# A minibinder on the helix and loops of serine acetyltransferase

The binder covered a surface of Vibrionaceae serine acetyltransferase made of a largely hydrophobic N-terminal helix and a run of loops with exposed backbone. Arginines dotted both regions.

Target sequence: MLLLIRLVTYCIRRILGINSQISYQCAIGRRVRLPHRGDGVIISKYASIGNGVTIFQQVTIGINESKDEKNKKIIIGDGCYISSGAKIISCRLGDNVKVAPNRVVYKDANDNETLL

The 65-residue minibinder had two helices joined by a loop.

Starting sequence: MSELEKFIKKELKDAEQFFYNVALTEIYEFDIDDENQPTQEEVKEIGEKLYKDHVKLFVKIFEAQ

Folding the sequences together gives this model.
């Protein structure tokens, strides 16, 4: 009986095709866009997402699990545009930062920067 | 509410976030005016409703035995 409940629920999750893992605890602002149904998007509970942010598919917003405990925050400023496959790790992005596809970002970025 | 419902909720705890993600990704896929986009809290309520209905489906199935 237990196995049946889990199997049916797993099958429903697979059929619905939603592969995002966005934390219930992550604060998300207004006018946020998740194109392609947030496919493969992973967002840590330690993240705060500003207003007007666009987050493309396969983006990871997470923490560095190394021994530096004060780097357990990720802050995405207003108007950021985070291209597909980018990894934003334990850092603060200012407002209107643009992140190139598949870019790994582990350092803070100032407002209006383009991270190639 | 029932002991059966409590048991099923415990077994499916991980599905709660899944249903939140279903609601979030369906609503936030498109560019919507601020006034028309549900707030994060409204999306959480929708996700919670979906999750609870899923749990209640199993309760009804087991009680029909």
């Amino acid at each position: 009986m237990l196995l049946l409940i889990r199997l049916v629920t797993y099958c429903i999750r697979r059929i619905l095709g939603i592969n995002s893992q966005i934390s219930y605890q992550c604060a998300i602002g207004r006018r946020v866009r998740l194109p392609h149904r947030g496919d493969g998007v992973i967002i840590s509970k330690y993240a705060s997402i500003g207003n007007g942010v666009t987050i493309f598919q396969q983006v990871t917003i997470g923490i560095n699990e190394s021994k530096d405990e004060k780097n357990k925050k990720i802050i995405i400023g207003d108007g950021c545009y985070i291209s597909s496959g980018a990894k934003i790790i334990s850092c603060r992005l200012g407002d209107n930062v643009k992140v190139a596809p598949n870019r790994v970002v582990y350092k803070d970025a100032n407002d209006n920067e383009t991270l190639l | 509410m029932s002991e059966l419902e409590k048991f099923i909720k415990k077994e499916l705890k991980d599905a709660e976030q899944f249903f939140y993600n279903v609601a979030l990704t369906e609503i936030y896929e498109f560019d919507i005016d601020d006034e028309n986009q549900p707030t994060q809290e409204e999306v959480k309520e929708i996700g919670e409703k979906l999750y609870k209905d899923h749990v209640k489906l199993f309760v009804k199935i087991f009680e029909a035995q």

All structures and binding effects described here were computed, and none was measured experimentally. Each trial made substitutions in the working design, the best binder up to that point.

## Along the binder's first helix

In the first trial, threonine 25 to glutamate was predicted to bind much more weakly. Thr25 had rested against target Arg37. Although glutamate could in principle pair with arginine, the variant had no reliable placement, so contacts could not explain the loss.

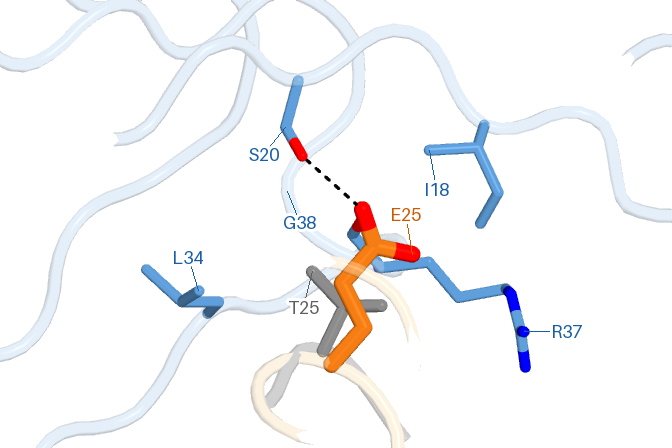
Threonine 25 to glutamate near target Leu34 and Arg37, with the old side chain gray, the new one orange and target residues blue. Here and below, any dashes link polar atoms that lie close in one sampled model; the text goes by what most predictions agree on, which may be fewer bonds.

Phenylalanine 7 to isoleucine, isoleucine 8 to valine and leucine 12 to alanine together underperformed in silico. Phe7 had packed against target Leu2, and Leu12 against target Ile5 and Thr9. Their replacements only grazed that helix, as position 8 did before and after. Lost hydrophobic packing was a plausible cause.

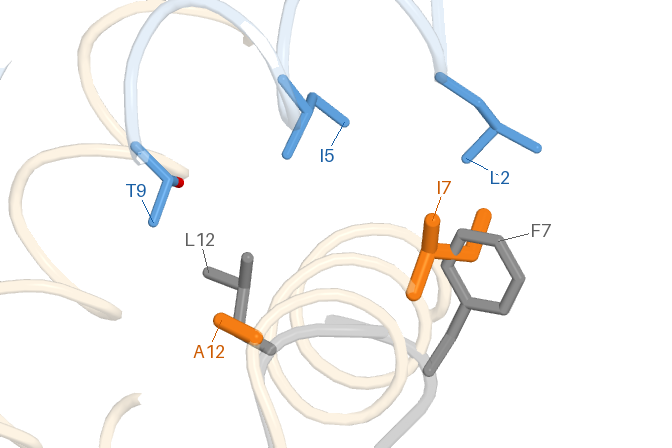
Leucine 12 to alanine and phenylalanine 7 to isoleucine beside target Leu2, Ile5 and Thr9.

Asparagine 21 to tyrosine was far inferior by the score. Asn21 had hydrogen-bonded to target Ser20 and the backbone of target Ile22. The variant's position was uncertain, but a bulky ring probably could not reproduce the small amide's bonds.

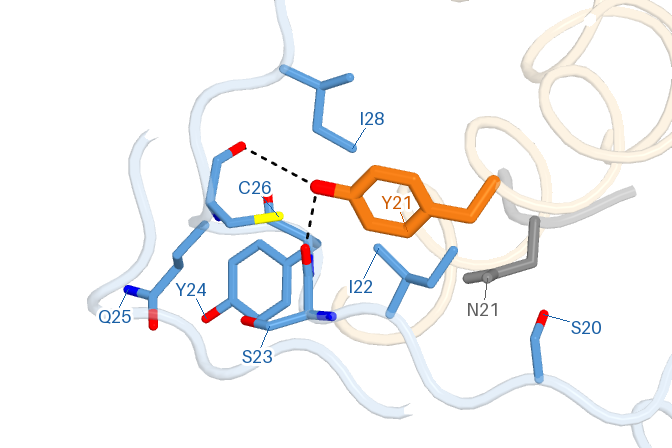
Asparagine 21 to tyrosine near target Ser20, Ile22 and Tyr24.

Changing glutamate 11 to glutamine was expected to hurt binding. Glu11 had formed a salt bridge with target Arg6. No dependable complex emerged, but since glutamine has a similar shape and is neutral, the charge seemed to matter.

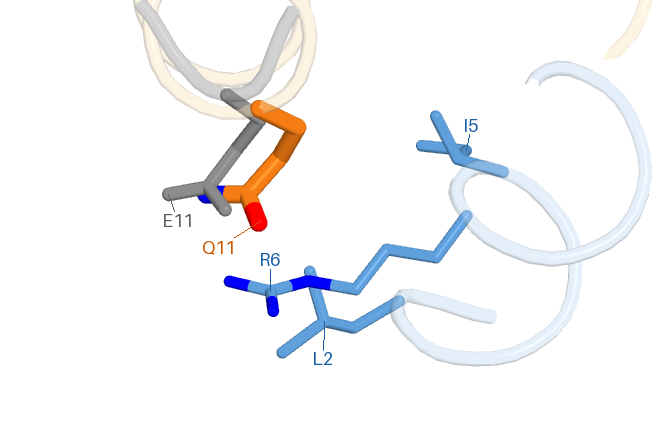
Glutamate 11 to glutamine beside target Leu2, Ile5 and Arg6.

A trial pairing glutamate 11 to phenylalanine with leucine 50 to methionine greatly underperformed in silico. It again removed the charge facing target Arg6, whereas binder Leu50 had made no consistent target contact. The variant could not be placed with confidence, and the two effects could not be separated.

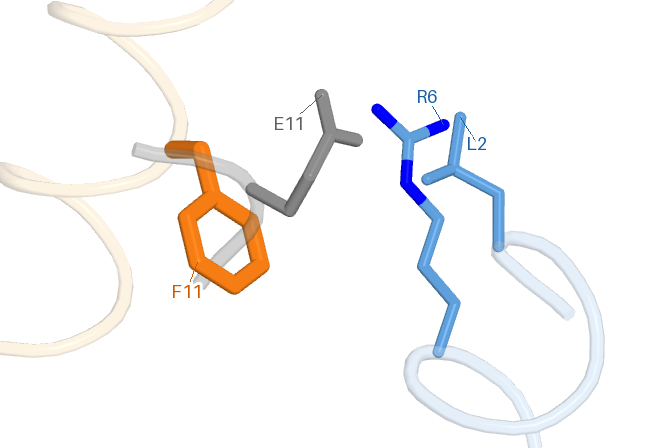
Glutamate 11 to phenylalanine near target Leu2 and Arg6, with the variant laid onto the earlier design's pose.

## The target's loops and the neighboring helix

Tyrosine 28 to histidine with aspartate 31 to serine was predicted to bind more weakly. Tyr28 had lain against target Val32 and Leu34, sharing a backbone hydrogen bond with the latter, while Asp31 had touched target Arg33. The new contacts were unresolved, though a smaller, more polar ring may have covered that hydrophobic patch poorly.

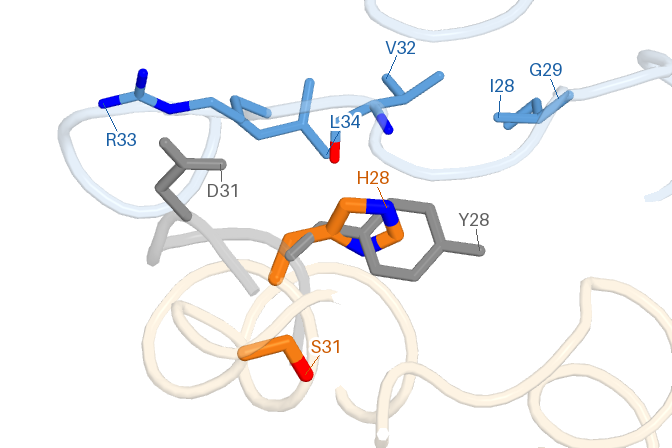
Tyrosine 28 to histidine and aspartate 31 to serine beside target Val32, Arg33 and Leu34.

Glutamate 26 to tyrosine scored about the same and was not retained. A salt bridge with target Arg37 gave way to packing against that arginine and target Ile18, apparently an even trade.

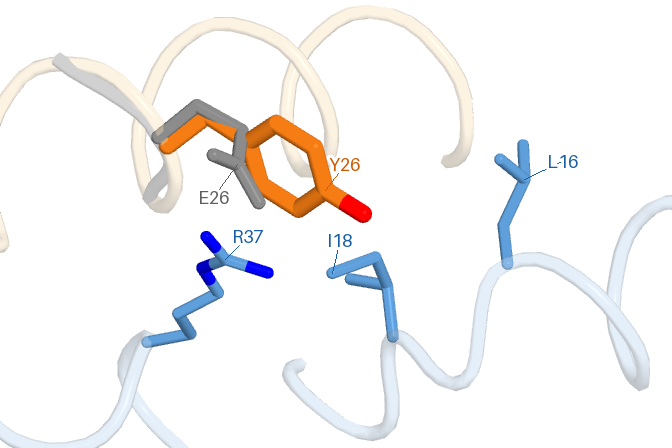
Glutamate 26 to tyrosine near target Leu16, Ile18 and Arg37.

On the binder's second helix, histidine 54 to phenylalanine was inferior by the score. His54 had touched and hydrogen-bonded to target Thr9. Phenylalanine, which has no polar ring atom, leaned on target Ile12 instead. Binder Asp31 and Phe58 also lost packing against target Arg33 and Ile5, respectively, so the missing bond may have been only part of the cost.

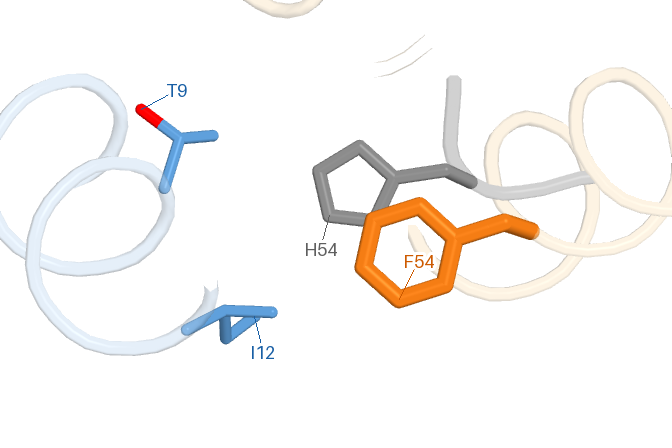
Histidine 54 to phenylalanine beside target Thr9 and Ile12.

Combining glutamine 17 to tyrosine, phenylalanine 18 to tryptophan and asparagine 21 to tyrosine was expected to hurt greatly. Gln17 had only brushed target residues 21 to 24, while Phe18 had sat against target Arg13, Leu16 and Ile18. No trustworthy arrangement resulted. Replacing Asn21 had been very costly alone, so little could be learned about the other two substitutions.

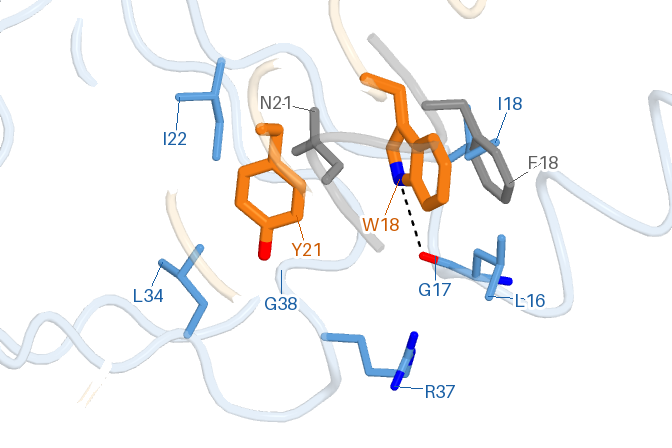
Asparagine 21 to tyrosine and phenylalanine 18 to tryptophan near target Leu16, Ile18 and Ile22.

In the binder's loop, glutamine 37 to arginine gave much weaker predicted binding. Gln37 had hydrogen-bonded to the backbone of target Arg31 and Val32, and through its own backbone to target Arg30. The variant's placement was unreliable, but a longer, positive side chain plausibly fitted badly among these arginines.

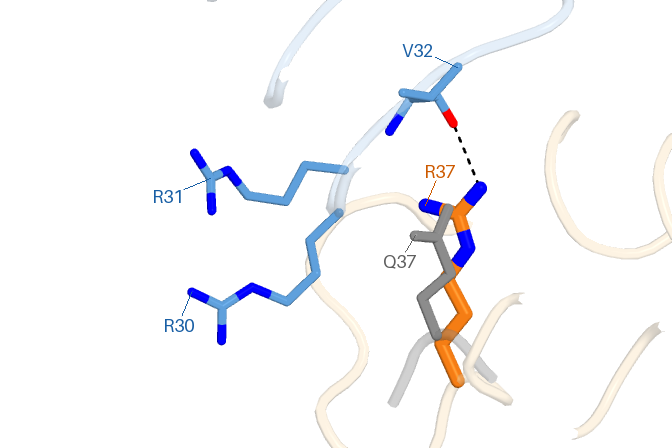
Glutamine 37 to arginine beside target Arg30, Arg31 and Val32.

Leucine 12 to threonine plus tyrosine 28 to leucine underperformed in silico, leaving the starting sequence as the working design. The original side chains had covered target Ile5 and Thr9, and target Val32 and Leu34, respectively. Smaller replacements may have loosened either patch, but the model was too uncertain to tell.

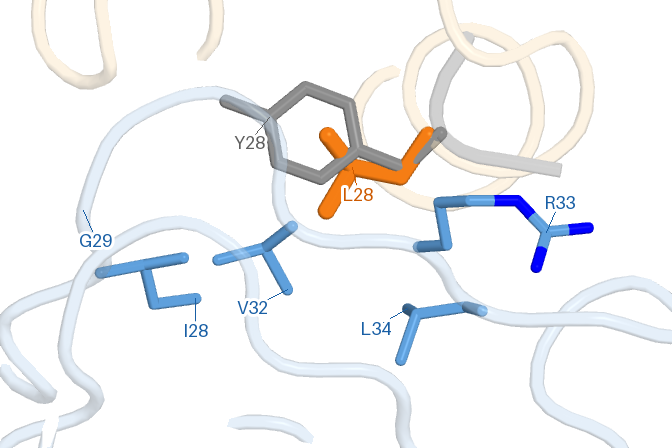
Tyrosine 28 to leucine near target Ile28, Val32 and Leu34.

## Around target Arg37 and the N-terminal helix

Together, glutamate 26 to tyrosine, glutamate 29 to aspartate and phenylalanine 58 to isoleucine were predicted to bind more tightly, and all entered the working design. Where Glu29 had skimmed the target loop, the shorter Asp29 hydrogen-bonded to the backbone of target His36 and packed against target Arg37. Tyr26 again met target Ile18 and Arg37, and Ile58 preserved contact with target Ile5 and Val8. Binder Phe7, His54 and Phe62 also gained packing along the target helix. Since Tyr26 alone had been neutral, the gain probably required at least one of the other substitutions.

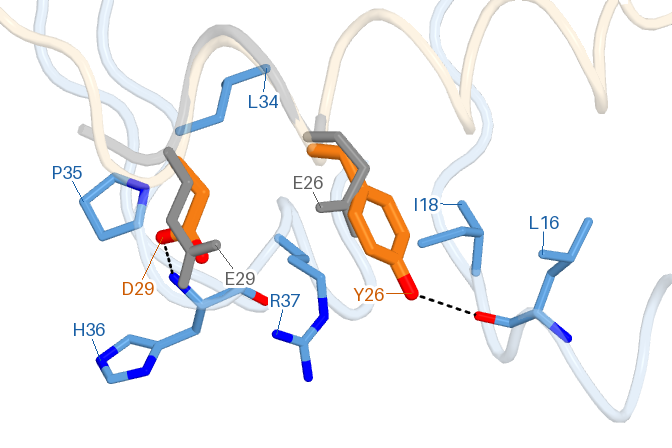
Glutamate 29 to aspartate and glutamate 26 to tyrosine near target Ile18, His36 and Arg37.

The combination of isoleucine 8 to threonine, tyrosine 20 to arginine and phenylalanine 62 to isoleucine was far inferior by the score. Ile8 had grazed target Ile5, Tyr20 had rested on target Tyr24, and Phe62 had covered target Met1, Leu4 and Ile5. Nonpolar packing may have suffered, but no credible complex showed where.

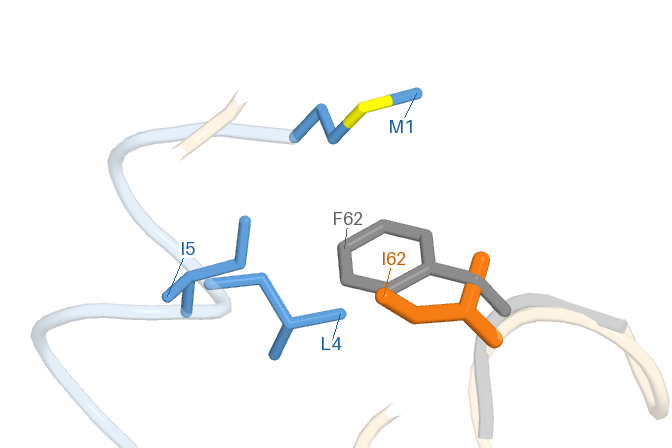
Phenylalanine 62 to isoleucine near target Met1, Leu4 and Ile5, with the variant laid onto the earlier design's pose.

Phenylalanine 30 to glutamate with phenylalanine 62 to valine outperformed the working design in silico, and both were kept. Phe30 had lacked a steady target partner, whereas Glu30 lightly touched target Arg33. Val62 retained target Met1 and Ile5 but gave up target Leu4, which binder Ile61 and Gln65 picked up. Either this repacking or an added negative charge near the basic loop could have helped.

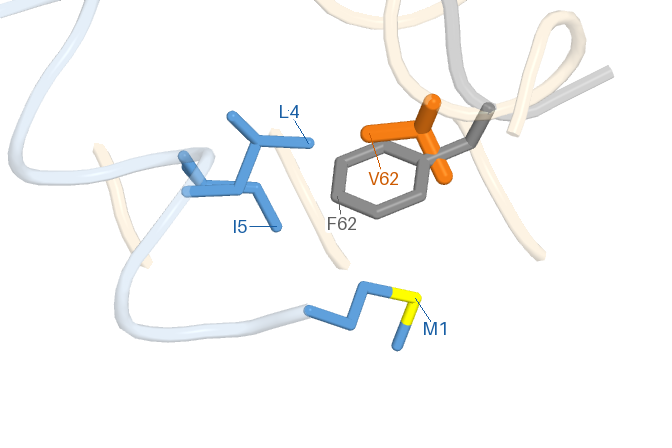
Phenylalanine 62 to valine beside target Met1, Leu4 and Ile5.

Alanine 15 to glutamate was expected to help binding and was carried forward. Ala15 had made no lasting target contact, but Glu15 reached target Thr9 and formed a salt bridge with target Arg13. Binder Asp29 also gained packing against target Pro35 and His36. These additions apparently outweighed a lost salt bridge between binder Asp34 and target Arg31.

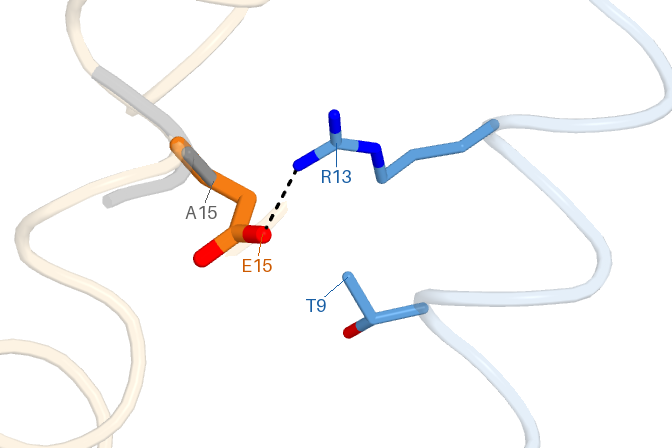
Alanine 15 to glutamate beside target Thr9 and Arg13.

With tyrosine 20 to isoleucine, aspartate 29 to glutamate and valine 62 to histidine, the binder was predicted to bind much more weakly. Ile20 and His62 still met target Tyr24 and Met1, respectively. Glu29 gained a salt bridge with target Arg37 but lost packing against target Pro35 and His36 and the hydrogen bond to the latter's backbone. Despite new packing along the target helix, binder Glu11 lost its bridge to target Arg6, and binder Lys44 its bond to the backbone of target Tyr24. These polar losses may have dominated, though no single substitution could be blamed.

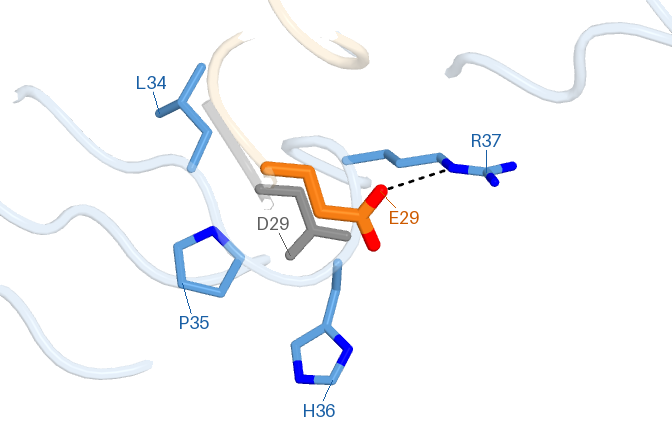
Aspartate 29 to glutamate beside target Pro35, His36 and Arg37.

## The whole interface

The best design carried Glu15, Tyr26, Asp29, Glu30, Ile58 and Val62. It was far superior to the start by the score, and its interface was modelled with confidence.

Final sequence: MSELEKFIKKELKDEEQFFYNVALTYIYDEDIDDENQPTQEEVKEIGEKLYKDHVKLIVKIVEAQ

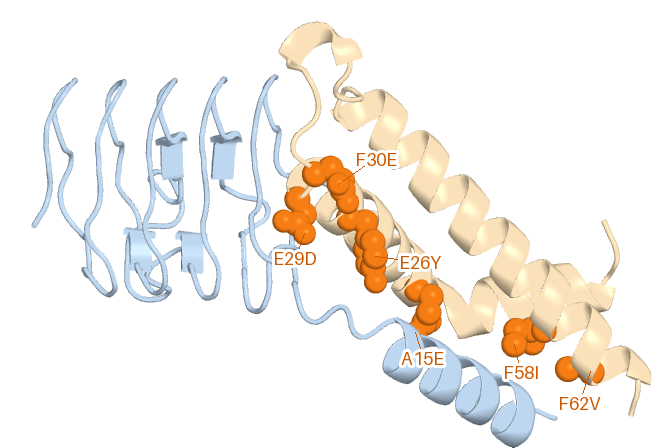
The final complex, with the target pale blue, the binder pale orange and side chains that differ from the start as orange spheres.

Along the target helix, the predictions favored acidic binder residues at 11 and 15, facing target Arg6 and Arg13, and a hydrogen-bonding side chain at 54, facing target Thr9. Combined substitutions suggested keeping large hydrophobic residues at binder positions 7 and 12, while smaller branched ones sufficed at 58 and 62.

Along the target loops, the predictions favored binder Asn21 and Gln37, amides that bonded to exposed backbone. Support for the short Asp29 and for aromatic rings at binder positions 18, 20 and 28 was less direct, and position 26 accepted glutamate or tyrosine. The changes to avoid in the binder were removing the charge at 11, adding a bulky ring at 21, and placing glutamate at 25, arginine at 37 or phenylalanine at 54.